# Antibody edits at an acidic surface of glutaredoxin

This site on glutaredoxin from Thermodesulfobacteriota asks an antibody to cover a surface rich in aspartate and glutamate, mixed with lysine, exposed backbone and a few nonpolar side chains. Charged groups are costly to take out of water, so a binder has to offer them polar partners while fitting the uncharged patches between them.

Target sequence: MQPSDIKLYALSTCSHCRNCKEFLAQCGFEYDCVDVDRLEPGERRQVLEEIKNINPNLSFPTLVIGDKVVIGFKKEEIQEILNSR

Starting antibody Fv: VH: EVQLLESGGGLVQPGGSLRLSCAASGFTFSDYKMSWVRQAPGKGLEWVSSISSDSGYIYYADSVKGRFTISRDNSKNTLYLQMNSLRAEDTAVYYCARHYLPNSTSGDYGFVWGQGTTVTVSS VL: QAVLTQPASLSASPGASASLTCTLRSGINVDHKFIYWYQQKPGSPPQYLLRYYSDSIKQQGSGVPSRFSGSKDASANAGILLISGLQSEDEADYYCMIYHNSAYVFGGGTKLTVL

All structures and binding changes here are computed predictions, not measurements. H: and L: mark the antibody's heavy and light chains, each numbered sequentially, and residues without a prefix belong to the target. Each design is compared with the parent sequence, the best one so far, and its edits are kept only where stated.

Design 1 combines H:K33D in CDR-H1 with H:P102V in CDR-H3. The lysine only grazes Q2, and the proline rests on F29. Predicted recognition of the target is poorer than in the parent sequence. No reliable bound arrangement emerges, so contacts cannot explain the loss or assign it to either edit.

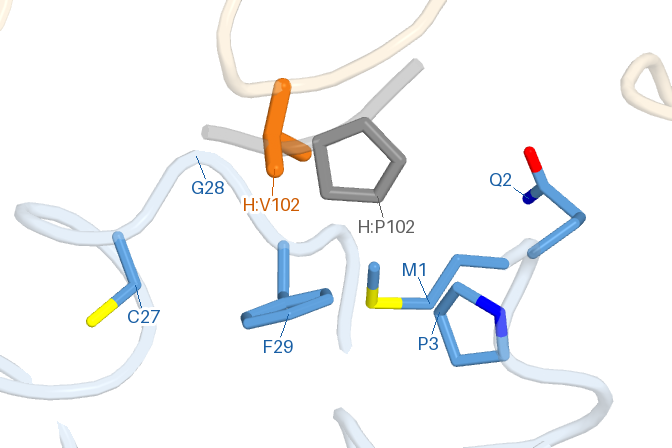
H:P102V is overlaid on the parent's pose near Q2, G28 and F29, with the old side chain gray, the new one orange and target residues blue. These views use one predicted model apiece and draw its polar contacts as dashes; the discussion ignores those that don't recur across predictions.

Design 2 makes L:F34M in CDR-L1, where phenylalanine lies against A25 on a target helix. Put simply, the binder is predicted to hold the target more tightly, and this becomes the parent sequence. Methionine still touches A25. Elsewhere, H:Y100 settles against G28 and L:I57 reaches E22, while hydrogen bonds from H:Y57 to S4 and L:Y36 to E30 disappear. This exchange offers no clear cause for the gain.

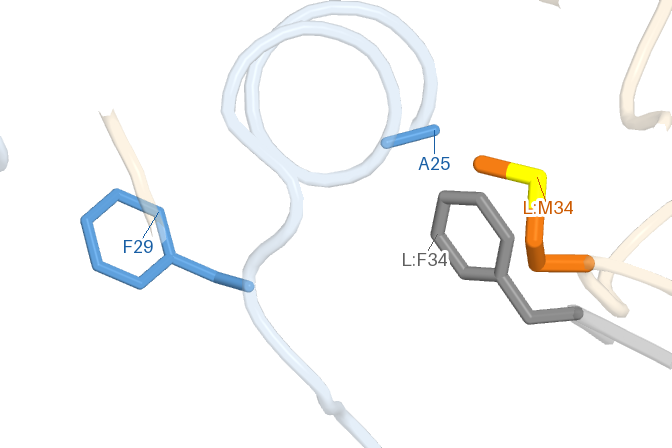
L:F34M is shown beside A25 and F29.

Design 3 makes L:Y53K in CDR-L2, replacing a tyrosine that covers A25 and hydrogen-bonds to Y31. The result is a large loss of predicted affinity. The variant cannot be placed on the target with confidence, but a flexible, charged chain is plausibly a poor substitute for a ring lying on alanine.

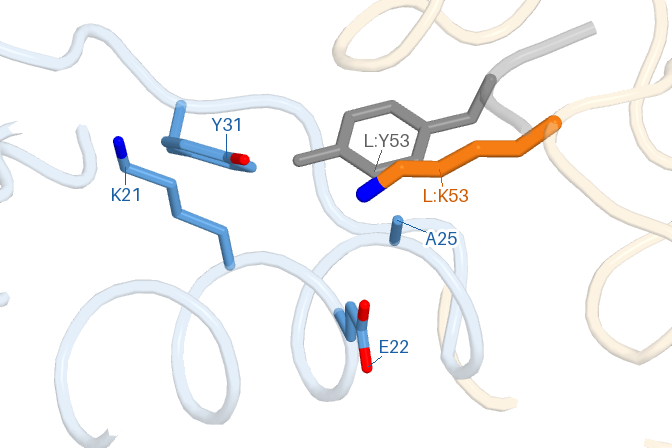
L:Y53K is shown with K21, E22, A25 and Y31.

Design 4 pairs H:T105N in CDR-H3 with L:H32D in CDR-L1. The threonine has no stable target contact. The histidine lies against K21, C33 and D35, with hydrogen bonds to K21 and D35 and a backbone hydrogen bond to Y31. Modelled recognition improves, and both edits enter the parent sequence. The new aspartate forms a salt bridge with K21, although it sits near the like charge of D35. H:N105 makes no lasting contact, which suggests the light-chain edit matters more, but neither is tested alone.

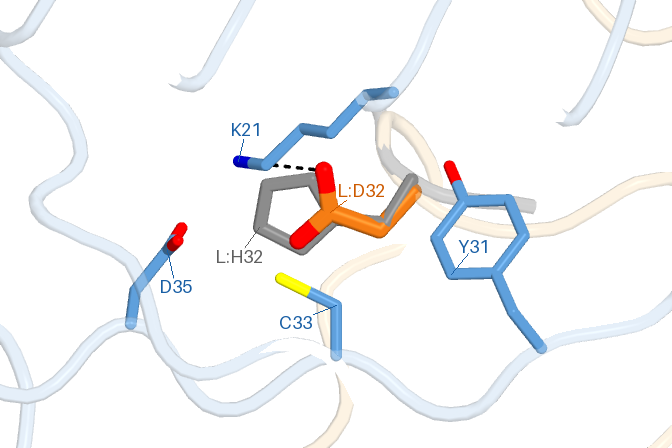
L:H32D is shown among K21, Y31, C33 and D35.

Design 5 makes L:Y99T in CDR-L3, where tyrosine lies across E30, Y31 and D32. The binder is expected to stick far less tightly. Threonine touches only E30, probably because it is too short to span this stretch.

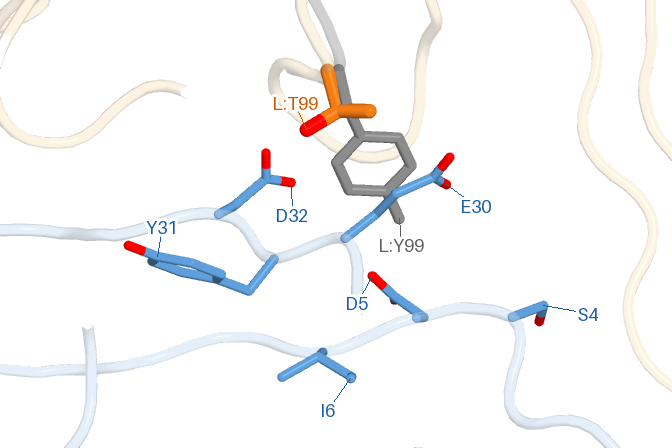
L:Y99T is shown with D5, E30, Y31 and D32.

Design 6 makes H:N103F in CDR-H3. The asparagine touches F29 and shares a backbone-to-backbone hydrogen bond with C27. Predicted affinity falls. Phenylalanine keeps these interactions and adds packing against C27, so the contacts do not explain the loss.

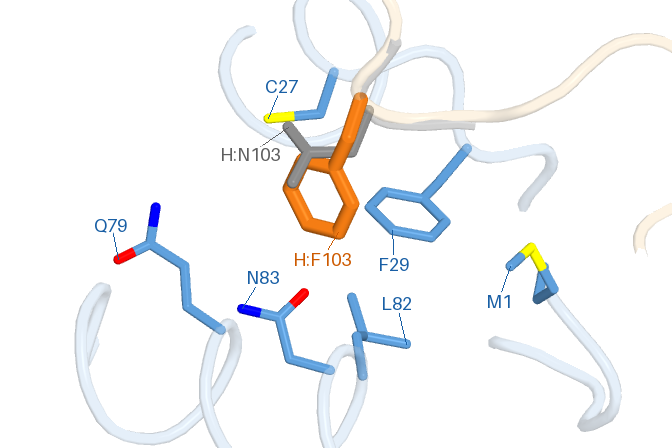
H:N103F is shown near C27, F29, Q79 and N83.

Design 7 combines H:N103F, at the contact with C27 and F29, with L:Y104H in CDR-L3, where tyrosine touches and hydrogen-bonds to E30. Computed recognition is poorer than in the parent sequence. Both positions keep their partners, and L:Y53 gains contact with E22. However, the salt bridge from L:K33 to D32 goes, along with hydrogen bonds from L:Y53 to Y31 and L:S102 to D5. Together the edits may shift how the light chain sits.

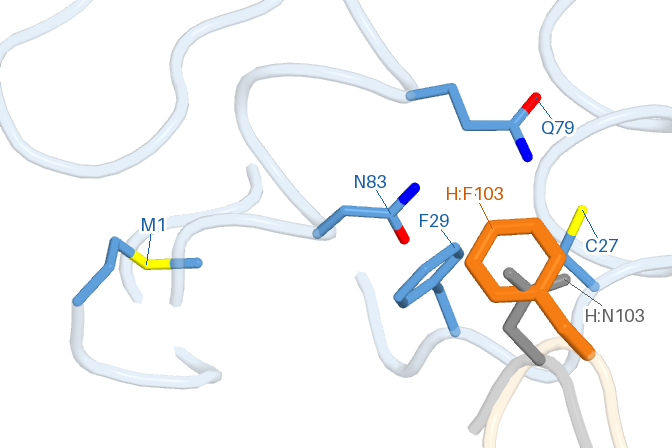
H:N103F is shown with M1, C27, F29, Q79 and N83.

Design 8 makes H:P102V alone, replacing a proline that touches Q2 and F29 in this parent. In short, the predicted hold on the target weakens. Valine reaches M1, G28 and F29, so packing is still available. What is missing may be the constraint that proline's ring places on the loop backbone.

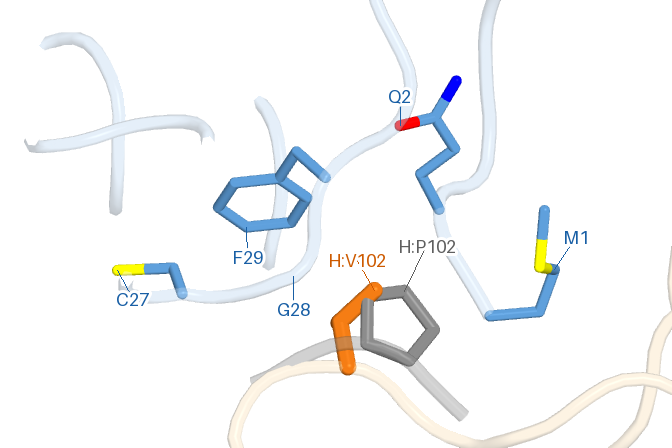
H:P102V is shown beside M1, Q2, G28 and F29.

Design 9 pairs L:D31E with the reversion L:M34F, both in CDR-L1. The aspartate has no persistent target contact, and the methionine rests on A25. Predicted affinity is about level, and the parent sequence stays. Glutamate also finds no partner, phenylalanine covers A25, and L:I57 loses E22. Methionine's earlier advantage may depend on its neighbours, or these edits may offset each other.

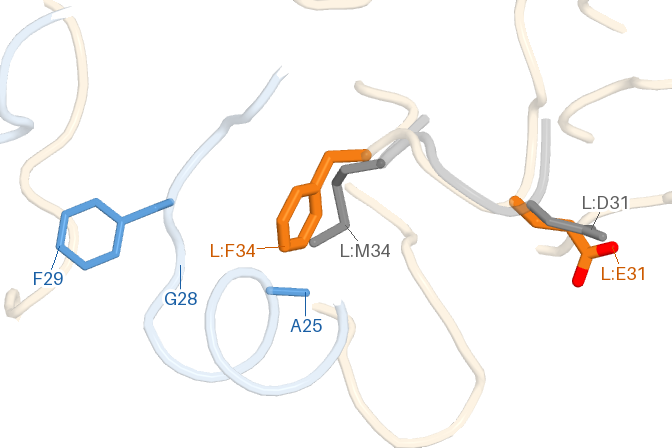
L:M34F and L:D31E are shown with A25, G28 and F29.

Design 10 combines H:P102T with L:D32R, replacing the proline against Q2 and F29 and the aspartate paired with K21. Predicted recognition is far poorer than in the parent sequence, and no dependable pose is found. Arginine could repel K21 and threonine could loosen CDR-H3, but their effects cannot be separated.

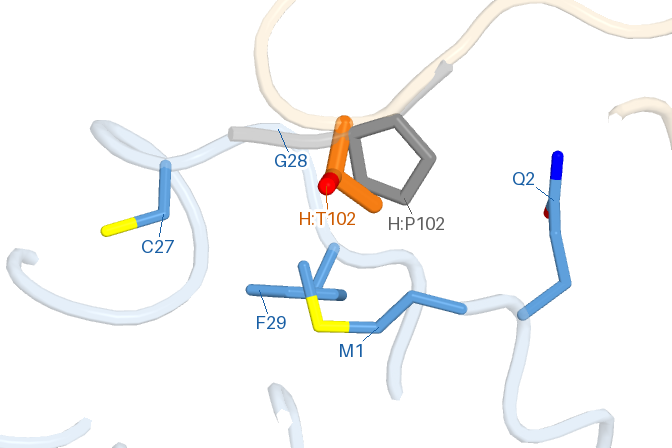
H:P102T is overlaid on the parent's pose near Q2, G28 and F29.

Design 11 combines H:N103G with L:Y99R. The asparagine engages C27 and F29, and the tyrosine spans E30 to D32. The binder is expected to stick less tightly. Glycine keeps the backbone bond to C27 but leaves F29. Arginine forms salt bridges with D5, E30 and D32, while L:K33 loses its bridge to D32 and L:S102 its bond to D5. Either edit could contribute to the loss.

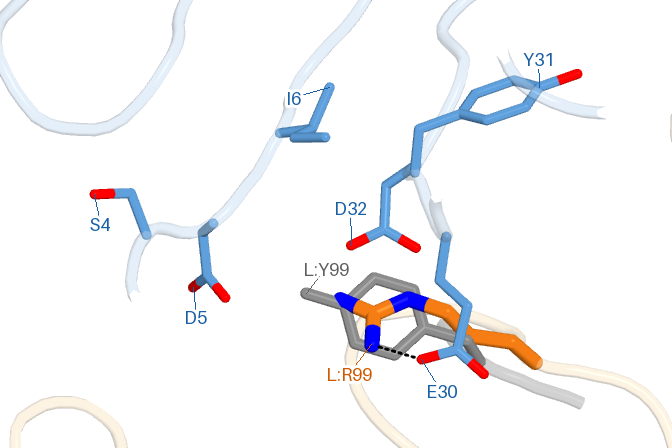
L:Y99R is shown among D5, E30, Y31 and D32.

Design 12 makes L:Y99R alone, again removing the ring from E30, Y31 and D32. Predicted affinity drops sharply. The same salt bridges form and the same L:K33 and L:S102 interactions vanish, though L:S102 gains a hydrogen bond to D32. Charge pairing apparently cannot repay the lost ring packing and displaced partners. The contacts leave unexplained why the loss is milder alongside H:N103G.

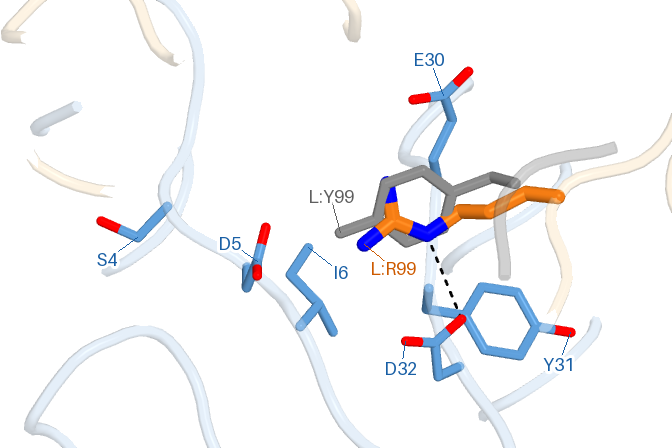
L:Y99R is shown with S4, D5 and E30 to D32.

Design 13 makes L:I57Q in CDR-L2, where isoleucine lies along the helix at E22, A25 and Q26. Modelled recognition is much poorer than in the parent sequence. Glutamine keeps A25 and Q26 and hydrogen-bonds to the Q26 backbone, but loses E22. This helix face likely suits a branched, nonpolar group better than an amide that must shed water.

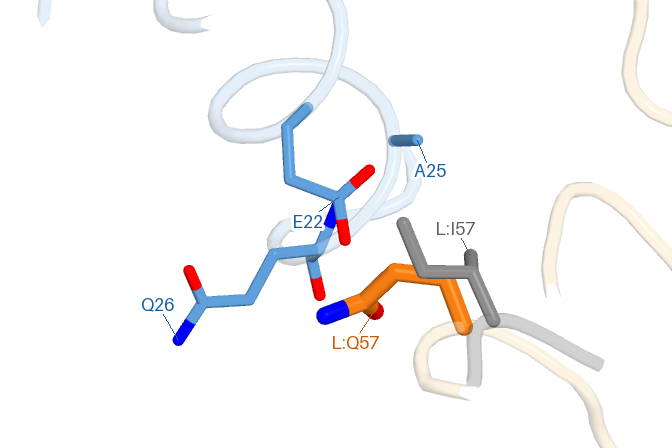
L:I57Q is shown against E22, A25 and Q26.

Design 14 makes L:Y99V at the tyrosine covering E30, Y31 and D32. Put simply, the predicted grip is far weaker. Valine touches only P3 and E30. L:S102 gains contact with S4 but loses its bond to D5, while H:Y57 and H:Y59 lose their packing on S4 and D5 respectively. Like threonine, valine seems too small to stand in for the ring.

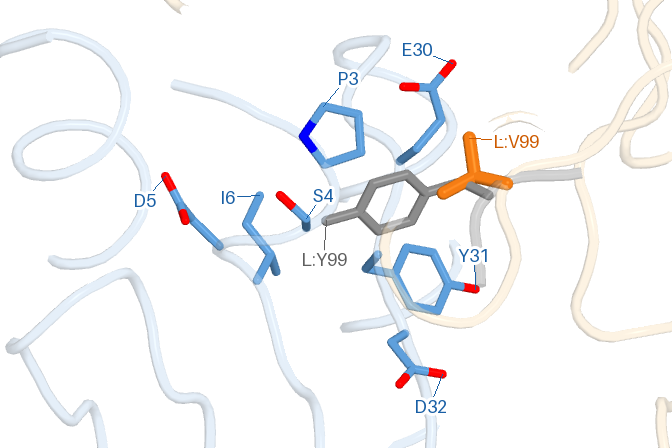
L:Y99V is shown with P3, D5, E30, Y31 and D32.

Design 15 makes L:D32N, replacing the aspartate that pairs with K21 and sits close to D35. Predicted affinity rises, and this becomes the parent sequence. Asparagine hydrogen-bonds to both K21 and D35 and rests on C33. Its neutral amide can accept a bond from lysine and donate one to aspartate, probably relieving repulsion while keeping a partner for K21.

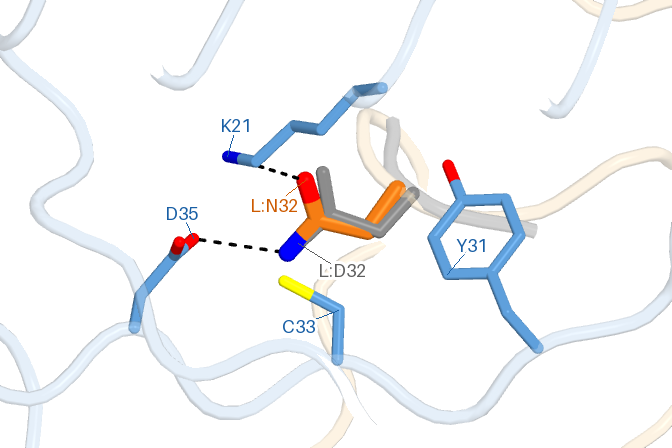
L:D32N is shown among K21, Y31, C33 and D35.

Design 16 makes H:P102N, where proline now lies on G28 and F29. Computed recognition is poorer than in the parent sequence. Asparagine retains only F29. Although L:N29 gains a hydrogen bond to D35, H:Y100 loses its bond to the G28 backbone and H:N103 leaves F29. This again suggests that proline positions its neighbours in the loop.

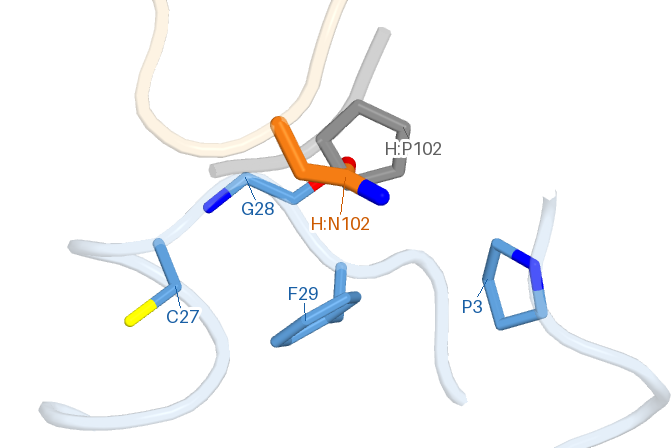
H:P102N is shown near P3, C27, G28 and F29.

The best overall is design 15, which carries H:T105N, L:H32N and L:F34M and is predicted to bind far better than the starting antibody.

Final sequence: VH: EVQLLESGGGLVQPGGSLRLSCAASGFTFSDYKMSWVRQAPGKGLEWVSSISSDSGYIYYADSVKGRFTISRDNSKNTLYLQMNSLRAEDTAVYYCARHYLPNSNSGDYGFVWGQGTTVTVSS VL: QAVLTQPASLSASPGASASLTCTLRSGINVDNKMIYWYQQKPGSPPQYLLRYYSDSIKQQGSGVPSRFSGSKDASANAGILLISGLQSEDEADYYCMIYHNSAYVFGGGTKLTVL

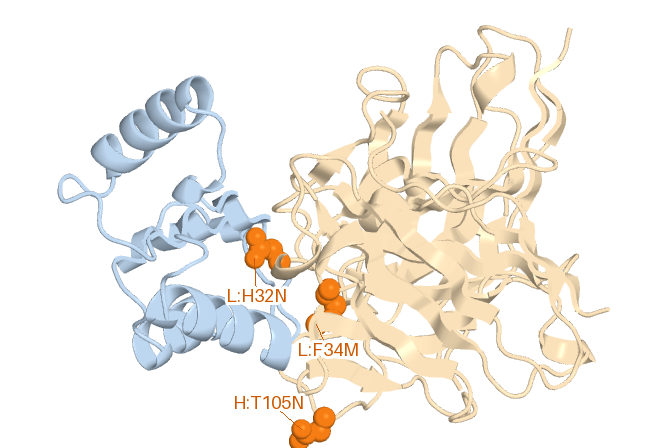
The final complex shows the target in pale blue, the binder in pale orange and the side chains changed from the start as orange spheres.

The predictions favor a small, neutral amide at L:32, where the opposite charges of K21 and D35 meet. They strongly favor keeping tyrosine at L:99 across E30 and Y31, and tyrosine at L:53 and isoleucine at L:57 against the helix around A25. Methionine suits L:34, though its edge over phenylalanine is uncertain. In CDR-H3 they favor proline at H:102 against G28 and F29, and asparagine over phenylalanine at H:103, whose backbone pairs with C27. Polar links from L:K33 to D32, L:Y104 to E30 and H:Y59 to D5 also support the modelled interface.

The predictions disfavor shrinking L:Y99, replacing H:P102, and trading packing side chains for charged or polar ones. Even on this acidic surface, new salt bridges or hydrogen bonds are not expected to make up for a lost close fit.